Side-chain substitutions in a minibinder against toxin HigB-1

The target is toxin HigB-1, with this sequence: MIKTFSDKSTKEFWDTGKSQRMPPANLRKASKKKLAMLNSATRLEDLRIPRGNRLEELHHDRRGQHSIAINDQFRVCFVWRDGDAYDVEITDYH

The starting minibinder has this sequence: SLIPAAERRAYLQLLLAAADDPDELRQIKAMLREKFSGPGARRQFRRLMRRFEREDRRQRRAAAQ

Folding the sequences together gives this model.
Amino acid sequence: MIKTFSDKSTKEFWDTGKSQRMPPANLRKASKKKLAMLNSATRLEDLRIPRGNRLEELHHDRRGQHSIAINDQFRVCFVWRDGDAYDVEITDYH
Amino acid sequence: SLIPAAERRAYLQLLLAAADDPDELRQIKAMLREKFSGPGARRQFRRLMRRFEREDRRQRRAAAQ
Repeated sequence: MIKTFSDKSTKEFWDTGKSQRMPPANLRKASKKKLAMLNSATRLEDLRIPRGNRLEELHHDRRGQHSIAINDQFRVCFVWRDGDAYDVEITDYH
Repeated sequence: SLIPAAERRAYLQLLLAAADDPDELRQIKAMLREKFSGPGARRQFRRLMRRFEREDRRQRRAAAQ
């Protein structure tokens, strides 16, 4: 379940369906789908399905985080802890 | 023993969100089938699939009008 966000724009989008800059308007449907998948997950490994999520452990400046893909360019980044998602953020990640 | 109501509501939303992508929907259904193992849980899964099918038909009819 999603517990916290690290980004006000991502939180506003999750709460209201509105976005000014993030996510871009053409990615609202896909972004909502991926956030819903993250919110419904009870185990991290469940996020490998569907395979297009491309679940990934992040490194360097995002060490301790994971991501799932919205598309080839944008991802949902998060910290997974005790069955919940924290510091959730949609980011341009290429 | 059984899948909690909050999780079942989330799974319904997940299925509906994926309804426009047959490959994603198929993968999600397979994952959910594994989660709903055991006698009582299998009845919950069948009920979830029937609810999904009803709601998916309703949304498709609305979109065609």

Every structure and binding effect described here is computed, and none is measured.

We begin with Ala18Val, in the binder's first helix, and the modelled interface improves. The alanine only grazes target Lys33, whereas the valine packs against it. Lysine carries its charge at the end of a hydrocarbon stem, which offers a small nonpolar side chain something to rest on. Binder Glu24 also settles against that lysine, and binder Ile28 against target Ile49, so the benefit probably reflects a closer fit across the patch. This variant becomes the parent, the design on which we build and against which we compare.

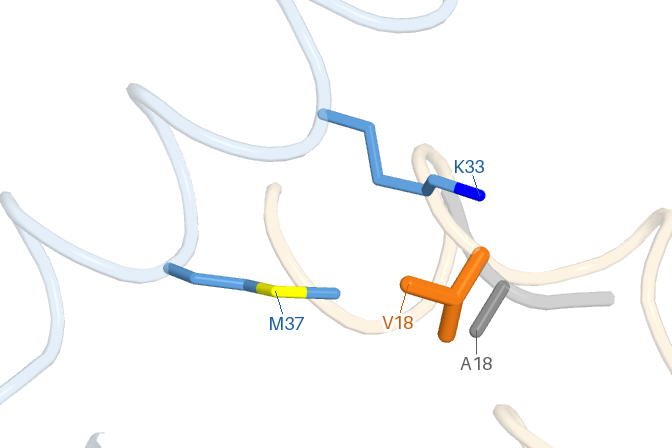
Ala18Val is shown near target Lys33 and Met37, with the old side chain in gray, the new one in orange and target residues in blue. Dashes in these pictures mark polar contacts in a single prediction; the text follows the consensus of the predictions, so the two can differ.

In round two, Tyr11His is predicted to be tolerated, with no real gain or loss. The tyrosine, also in the first helix, lies against target Ser40, and the smaller histidine hardly reaches it. That contact apparently contributes little. The parent keeps Tyr11.

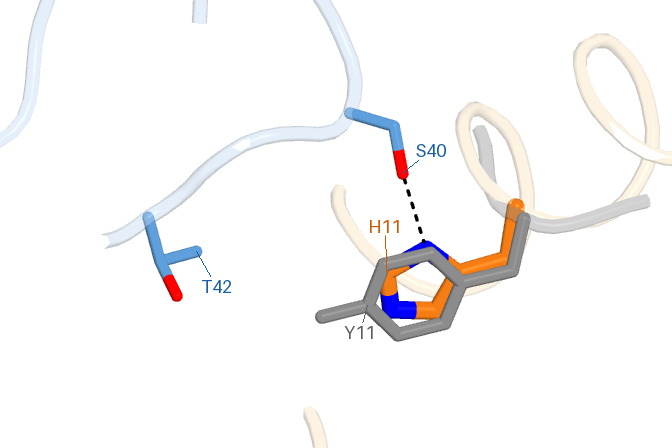
Tyr11His is shown with target Ser40 and Thr42.

Round three combines Ala10Leu/Ile28Met, and the modelled interface deteriorates. At binder position 10, a backbone hydrogen bond to target Ser40 gives way to leucine packing on the same residue. In the second helix, binder Ile28 sits against target Ile49 and Pro50, but the more flexible methionine only brushes them. Packing is also lost between binder Tyr11, Glu24 and Met31 and target Ser40, Lys33 and Asp46, respectively. The fit seems to loosen along both helices, although we cannot say which substitution is responsible. Neither is kept.

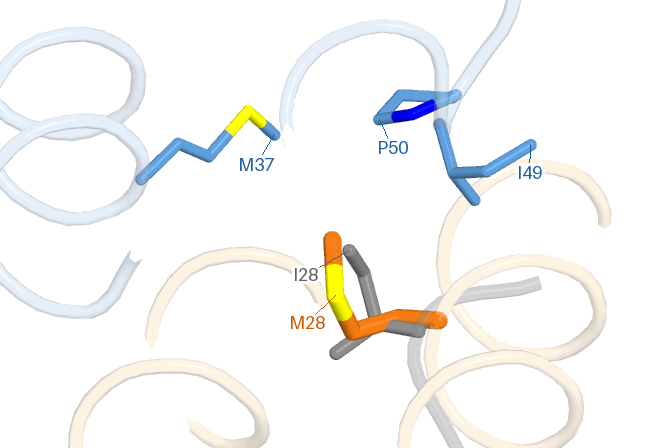
Ile28Met is shown with target Met37, Ile49 and Pro50.

Next comes Val18Gln, which is predicted to be damaging. Glutamine still packs against target Lys33, while around that lysine binder Asp20 gains a salt bridge and binder Glu24 loses its packing. This exchange does not clearly explain the result. A compact nonpolar group may simply suit the spot better than a long polar one, and Val18 stays.

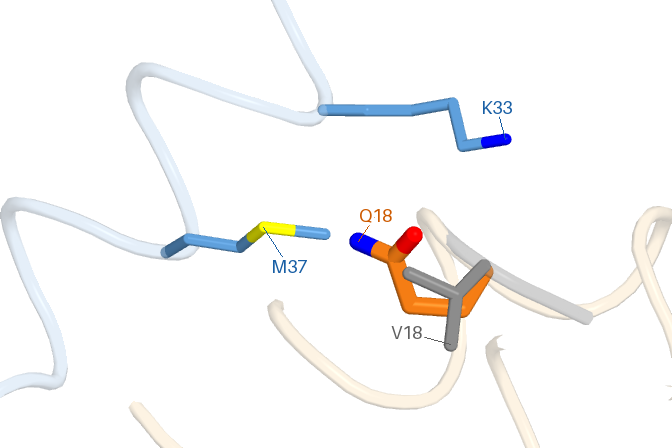
Val18Gln appears beside target Lys33 and Met37.

With Asp20Ser in round five, the modelled interface holds about level. The aspartate, in the loop between the binder's first two helices, forms a salt bridge with target Lys29, which serine scarcely contacts. Ion pairs exposed to water often contribute little, because both charges are already well solvated when apart, and that may be the case here. The parent is unchanged.

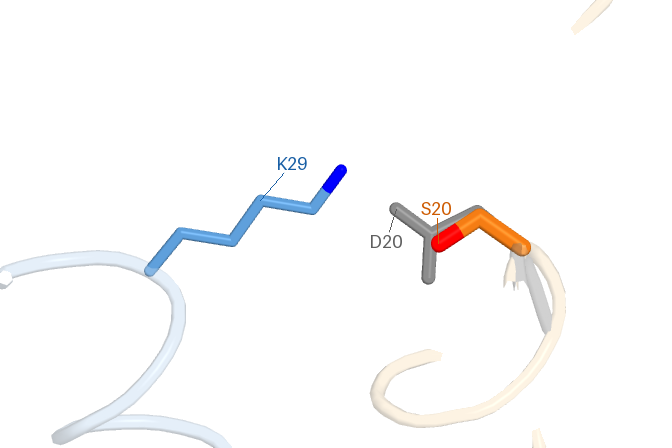
Asp20Ser is shown with target Lys29.

Round six makes Gln27Trp, and the modelled interface deteriorates sharply. In the parent, this second-helix glutamine rests on target Pro50. With tryptophan, the binder cannot be placed reliably on the target, so we have no new contacts to read. Aromatic rings often stack well on proline, but this one may be too bulky for the space available. We keep Gln27.

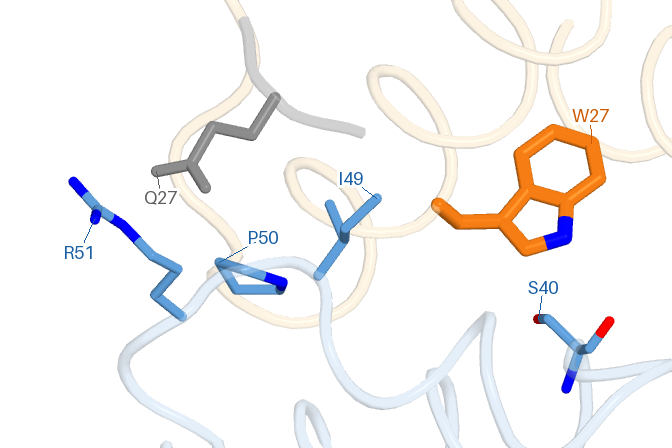
Gln27Trp is overlaid on the parent's pose, with target Ser40, Ile49, Pro50 and Arg51.

Further along the second helix, Lys35Asn is predicted to be damaging. The lysine forms a hydrogen bond with target Thr42 and a salt bridge with target Asp46. Asparagine, shorter and uncharged, finds no lasting partner, and the binder sits differently on the target. This suggests that the lysine's reach and charge help set the binder's position. The substitution is dropped.

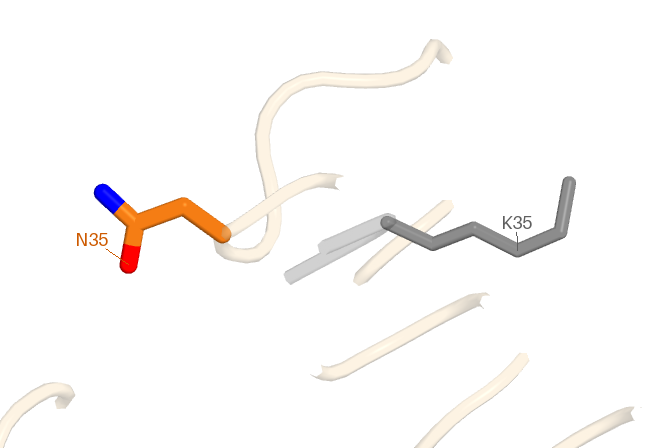
Lys35Asn is shown with the parent laid onto the variant's pose and no target residue near enough to draw.

In round eight, Tyr11Thr/Lys35Tyr is predicted to be severely damaging. Binder position 11 exchanges its packing on target Ser40 for a glancing contact with target Ile49. At binder position 35, the links to target Thr42 and Asp46 disappear, the tyrosine makes no consistent contact in their place, and the binding orientation again changes. Losing the lysine is a plausible cause, given the previous round, but the threonine may contribute too. The parent stands.

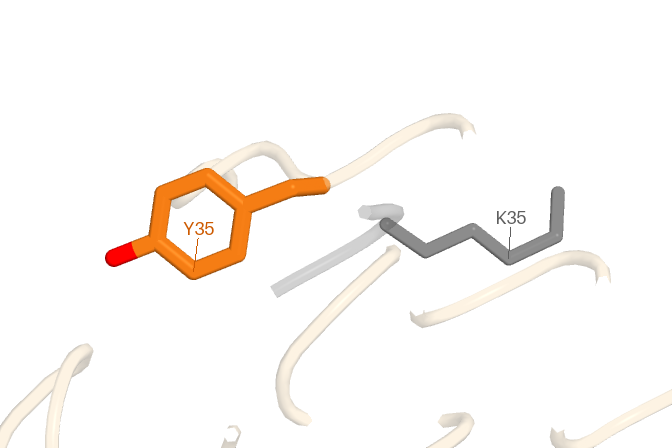
Lys35Tyr is shown with the parent superimposed on the variant's pose and no target residue within drawing range.

Round nine tries Lys35Leu alone, and the modelled interface deteriorates greatly. No dependable binding arrangement emerges. Leucine is comfortable in a helix, but its side chain can neither hydrogen-bond to target Thr42 nor pair with target Asp46. Polar, aromatic and aliphatic replacements have now all appeared in poorer designs, and the missing positive charge is a likely common thread. Lys35 remains.

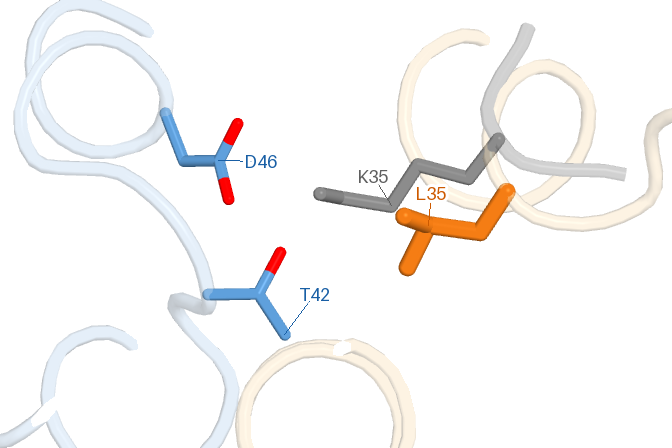
Lys35Leu is placed on the parent's pose beside target Thr42 and Asp46.

Back in the first helix, Leu14Gln/Ala17Glu is predicted to be highly damaging. In the parent, binder Leu14 lies against target Ala36, Met37 and Ser40, and binder Ala17 against target Lys33. The variant's placement is too uncertain to interpret. A glutamate near a lysine might look attractive, but both substitutions put polar groups where nonpolar ones were packed, and stripping water from them could be costly. Their effects cannot be separated, and neither goes forward.

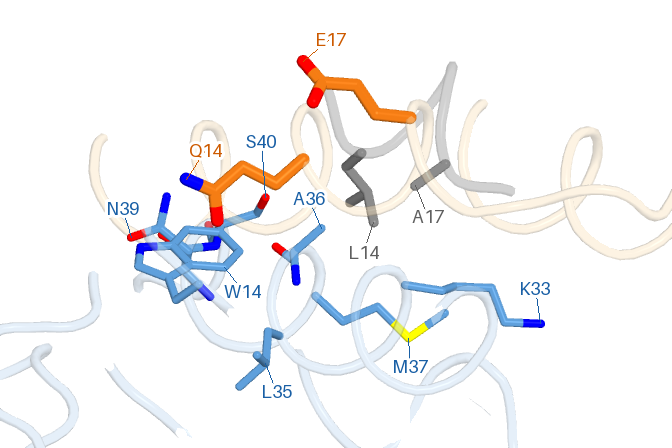
Leu14Gln/Ala17Glu is overlaid on the parent's pose, with the target's own Trp14, Lys33, Leu35, Ala36, Met37, Asn39 and Ser40.

Round eleven makes Leu14Trp, which is predicted to be advantageous. Where leucine covers target Ala36, Met37 and Ser40, tryptophan keeps Met37 and extends to target Ala41, Asp46 and Leu47. It also forms hydrogen bonds with target Ser40 and the backbone of Met37. This site seems to welcome a large ring that combines a broad surface with a polar group.

The surroundings adjust as well. Binder Glu7 and Glu24 gain salt bridges to target Arg43 and Lys34, respectively, and binder Tyr11 leaves target Ser40 for a hydrogen bond to target Asp46. Binder Val18 and Glu24 stop packing against target Lys33. The new parent carries Trp14 along with Val18.

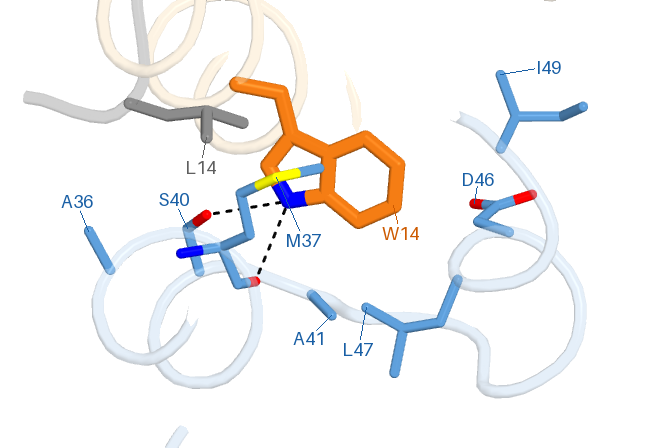
Leu14Trp is shown among target Ala36, Met37, Ser40, Ala41, Asp46, Leu47 and Ile49.

With Gln27Glu/Met31Ile in round twelve, the modelled interface deteriorates badly. In the parent, binder Gln27 lies against target Pro50 and Arg51 and hydrogen-bonds to the arginine's backbone, while binder Met31 rests on target Ile49. The variant yields no trustworthy complex. Glutamate lacks the amide hydrogens that let glutamine donate a hydrogen bond, and branched isoleucine lacks methionine's reach. Either difference could matter, and both substitutions are set aside.

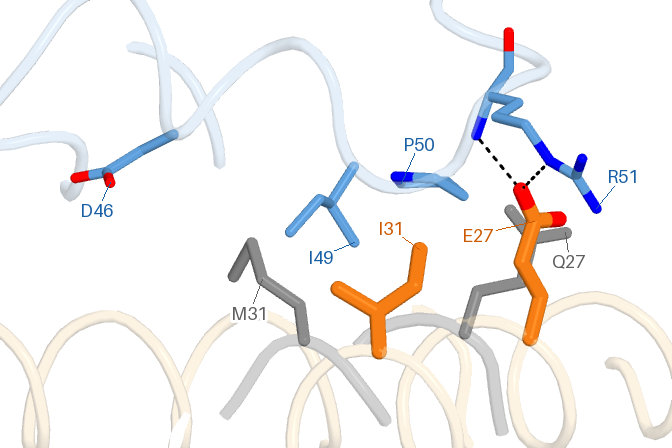
Gln27Glu/Met31Ile is shown with target Asp46, Ile49, Pro50 and Arg51.

Round thirteen brings Glu24Leu, predicted to be strongly damaging. This second-helix glutamate forms salt bridges with target Lys33 and Lys34 and leans on target Pro50. Leucine could in principle supply the packing, but it has no charge, and the binder no longer settles into a clear position. The ion pairing here therefore seems far more important than that of binder Asp20 in round five. The parent retains Glu24.

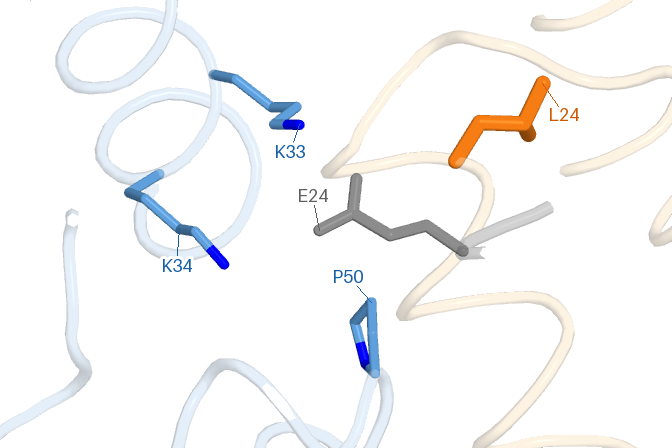
Glu24Leu is laid onto the parent's pose near target Lys33, Lys34 and Pro50.

Next is Trp14Leu/Ala62Arg, and the modelled interface deteriorates. Leucine returns to target Ala36, Met37 and Ser40, giving up the tryptophan's hydrogen bonds and wider reach. Earlier contacts come back, from binder Ala10 and Tyr11 to target Ser40 and from binder Val18 to target Lys33, while the polar links that binder Glu7, Tyr11 and Glu24 gained in round eleven vanish. Binder position 62, in the third helix, has no stable contact with the target as either alanine or arginine. Since round eleven tests the opposite change at position 14 alone, losing the ring is the likely cause. We stay with the parent.

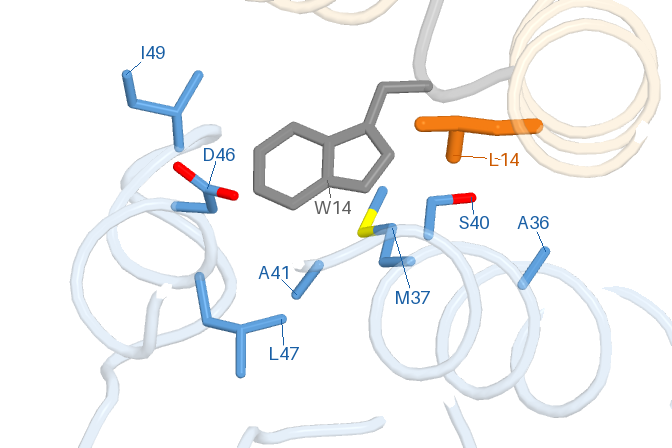
Trp14Leu is shown among target Ala36, Met37, Ser40, Ala41, Asp46, Leu47 and Ile49.

Round fifteen pairs Trp14Tyr/Ile28Val, and the modelled interface improves. Like tryptophan, tyrosine packs against target Met37, Ala41 and Leu47, and it also rests on Ser40. The hydrogen bonds move from target Met37 and Ser40 to the backbone of target Asp46 and Ile49, plausibly because a hydroxyl at the ring's tip can both donate and accept. At binder position 28, isoleucine's contact with target Pro50 is replaced by valine's with target Ile49.

Nearby, binder Val18 now packs against target Met37 and Pro50, and binder Asp20 pairs with target Lys33. In exchange, binder Tyr11 loses its hydrogen bond to target Asp46, binder Glu24 its salt bridge to target Lys34, and binder Gln27 its packing on target Arg51. The smaller side chains may let the helices seat more snugly, but the credit belongs to the pair, and both enter the parent.

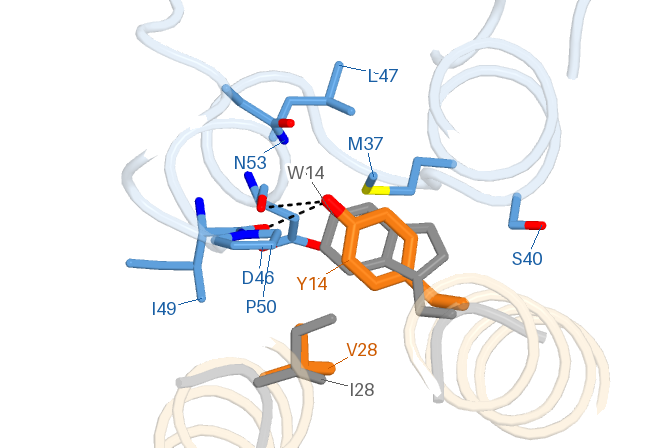
Trp14Tyr/Ile28Val is shown with target Met37, Ser40, Asp46, Leu47, Ile49, Pro50 and Asn53.

In round sixteen, Asp20Tyr is predicted to be tolerated, without a clear advantage. The loop's salt bridge to target Lys33 goes, and the tyrosine finds no regular partner. Binder Tyr11 regains its hydrogen bond to target Asp46, while binder Val18 comes away from target Pro50. As with serine, the charge here appears dispensable. The parent keeps Asp20.

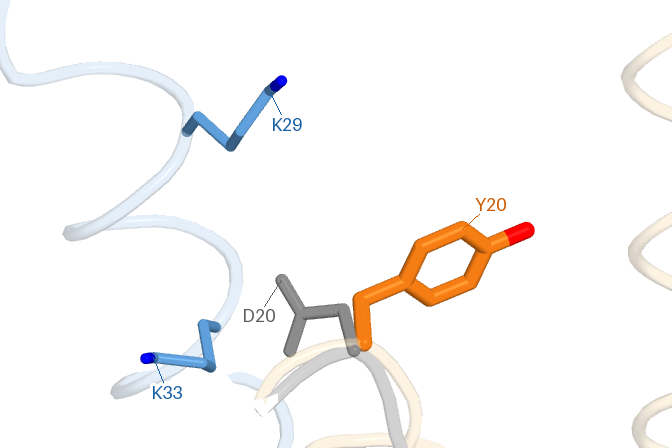
Asp20Tyr is shown with target Lys29 and Lys33.

The best design overall therefore carries Leu14Tyr/Ala18Val/Ile28Val. Its interface is modelled with confidence and is predicted to be far better than that of the start.

Its sequence is: SLIPAAERRAYLQYLLAVADDPDELRQVKAMLREKFSGPGARRQFRRLMRRFEREDRRQRRAAAQ

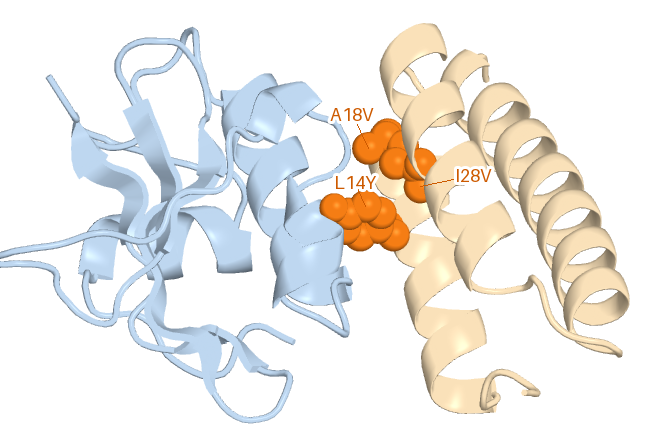
The whole final complex is shown with the target in pale blue, the binder in pale orange and the side chains of Leu14Tyr/Ala18Val/Ile28Val as orange spheres.

So what does HigB-1 want from a binder? At binder position 14, the predictions favor an aromatic side chain that can hydrogen-bond, set among target Met37, Ser40, Ala41 and Leu47. Tryptophan does better than leucine, and tyrosine together with Val28 does best. Around it, they favor compact nonpolar side chains, with binder Val18 against target Met37 and Pro50, and binder Val28 against target Ile49. They also favor matching charges on the second helix, an acid at position 24 for target Lys33 and a lysine at position 35 for target Asp46, even though that lysine ends up near the like charge of target Arg43. Binder Gln27 is worth keeping for target Pro50 and the Arg51 backbone. Binder Ala17 and Met31 look worth keeping too, though they are changed only in pairs.

The predictions argue against removing the charge at binder position 24 or 35, placing a bulky ring at 27, or putting flexible polar side chains on the packing face formed by 14, 17 and 18. They leave more freedom at loop position 20 and allow histidine at 11, so a contact that is visible in a model is not always one the design depends on.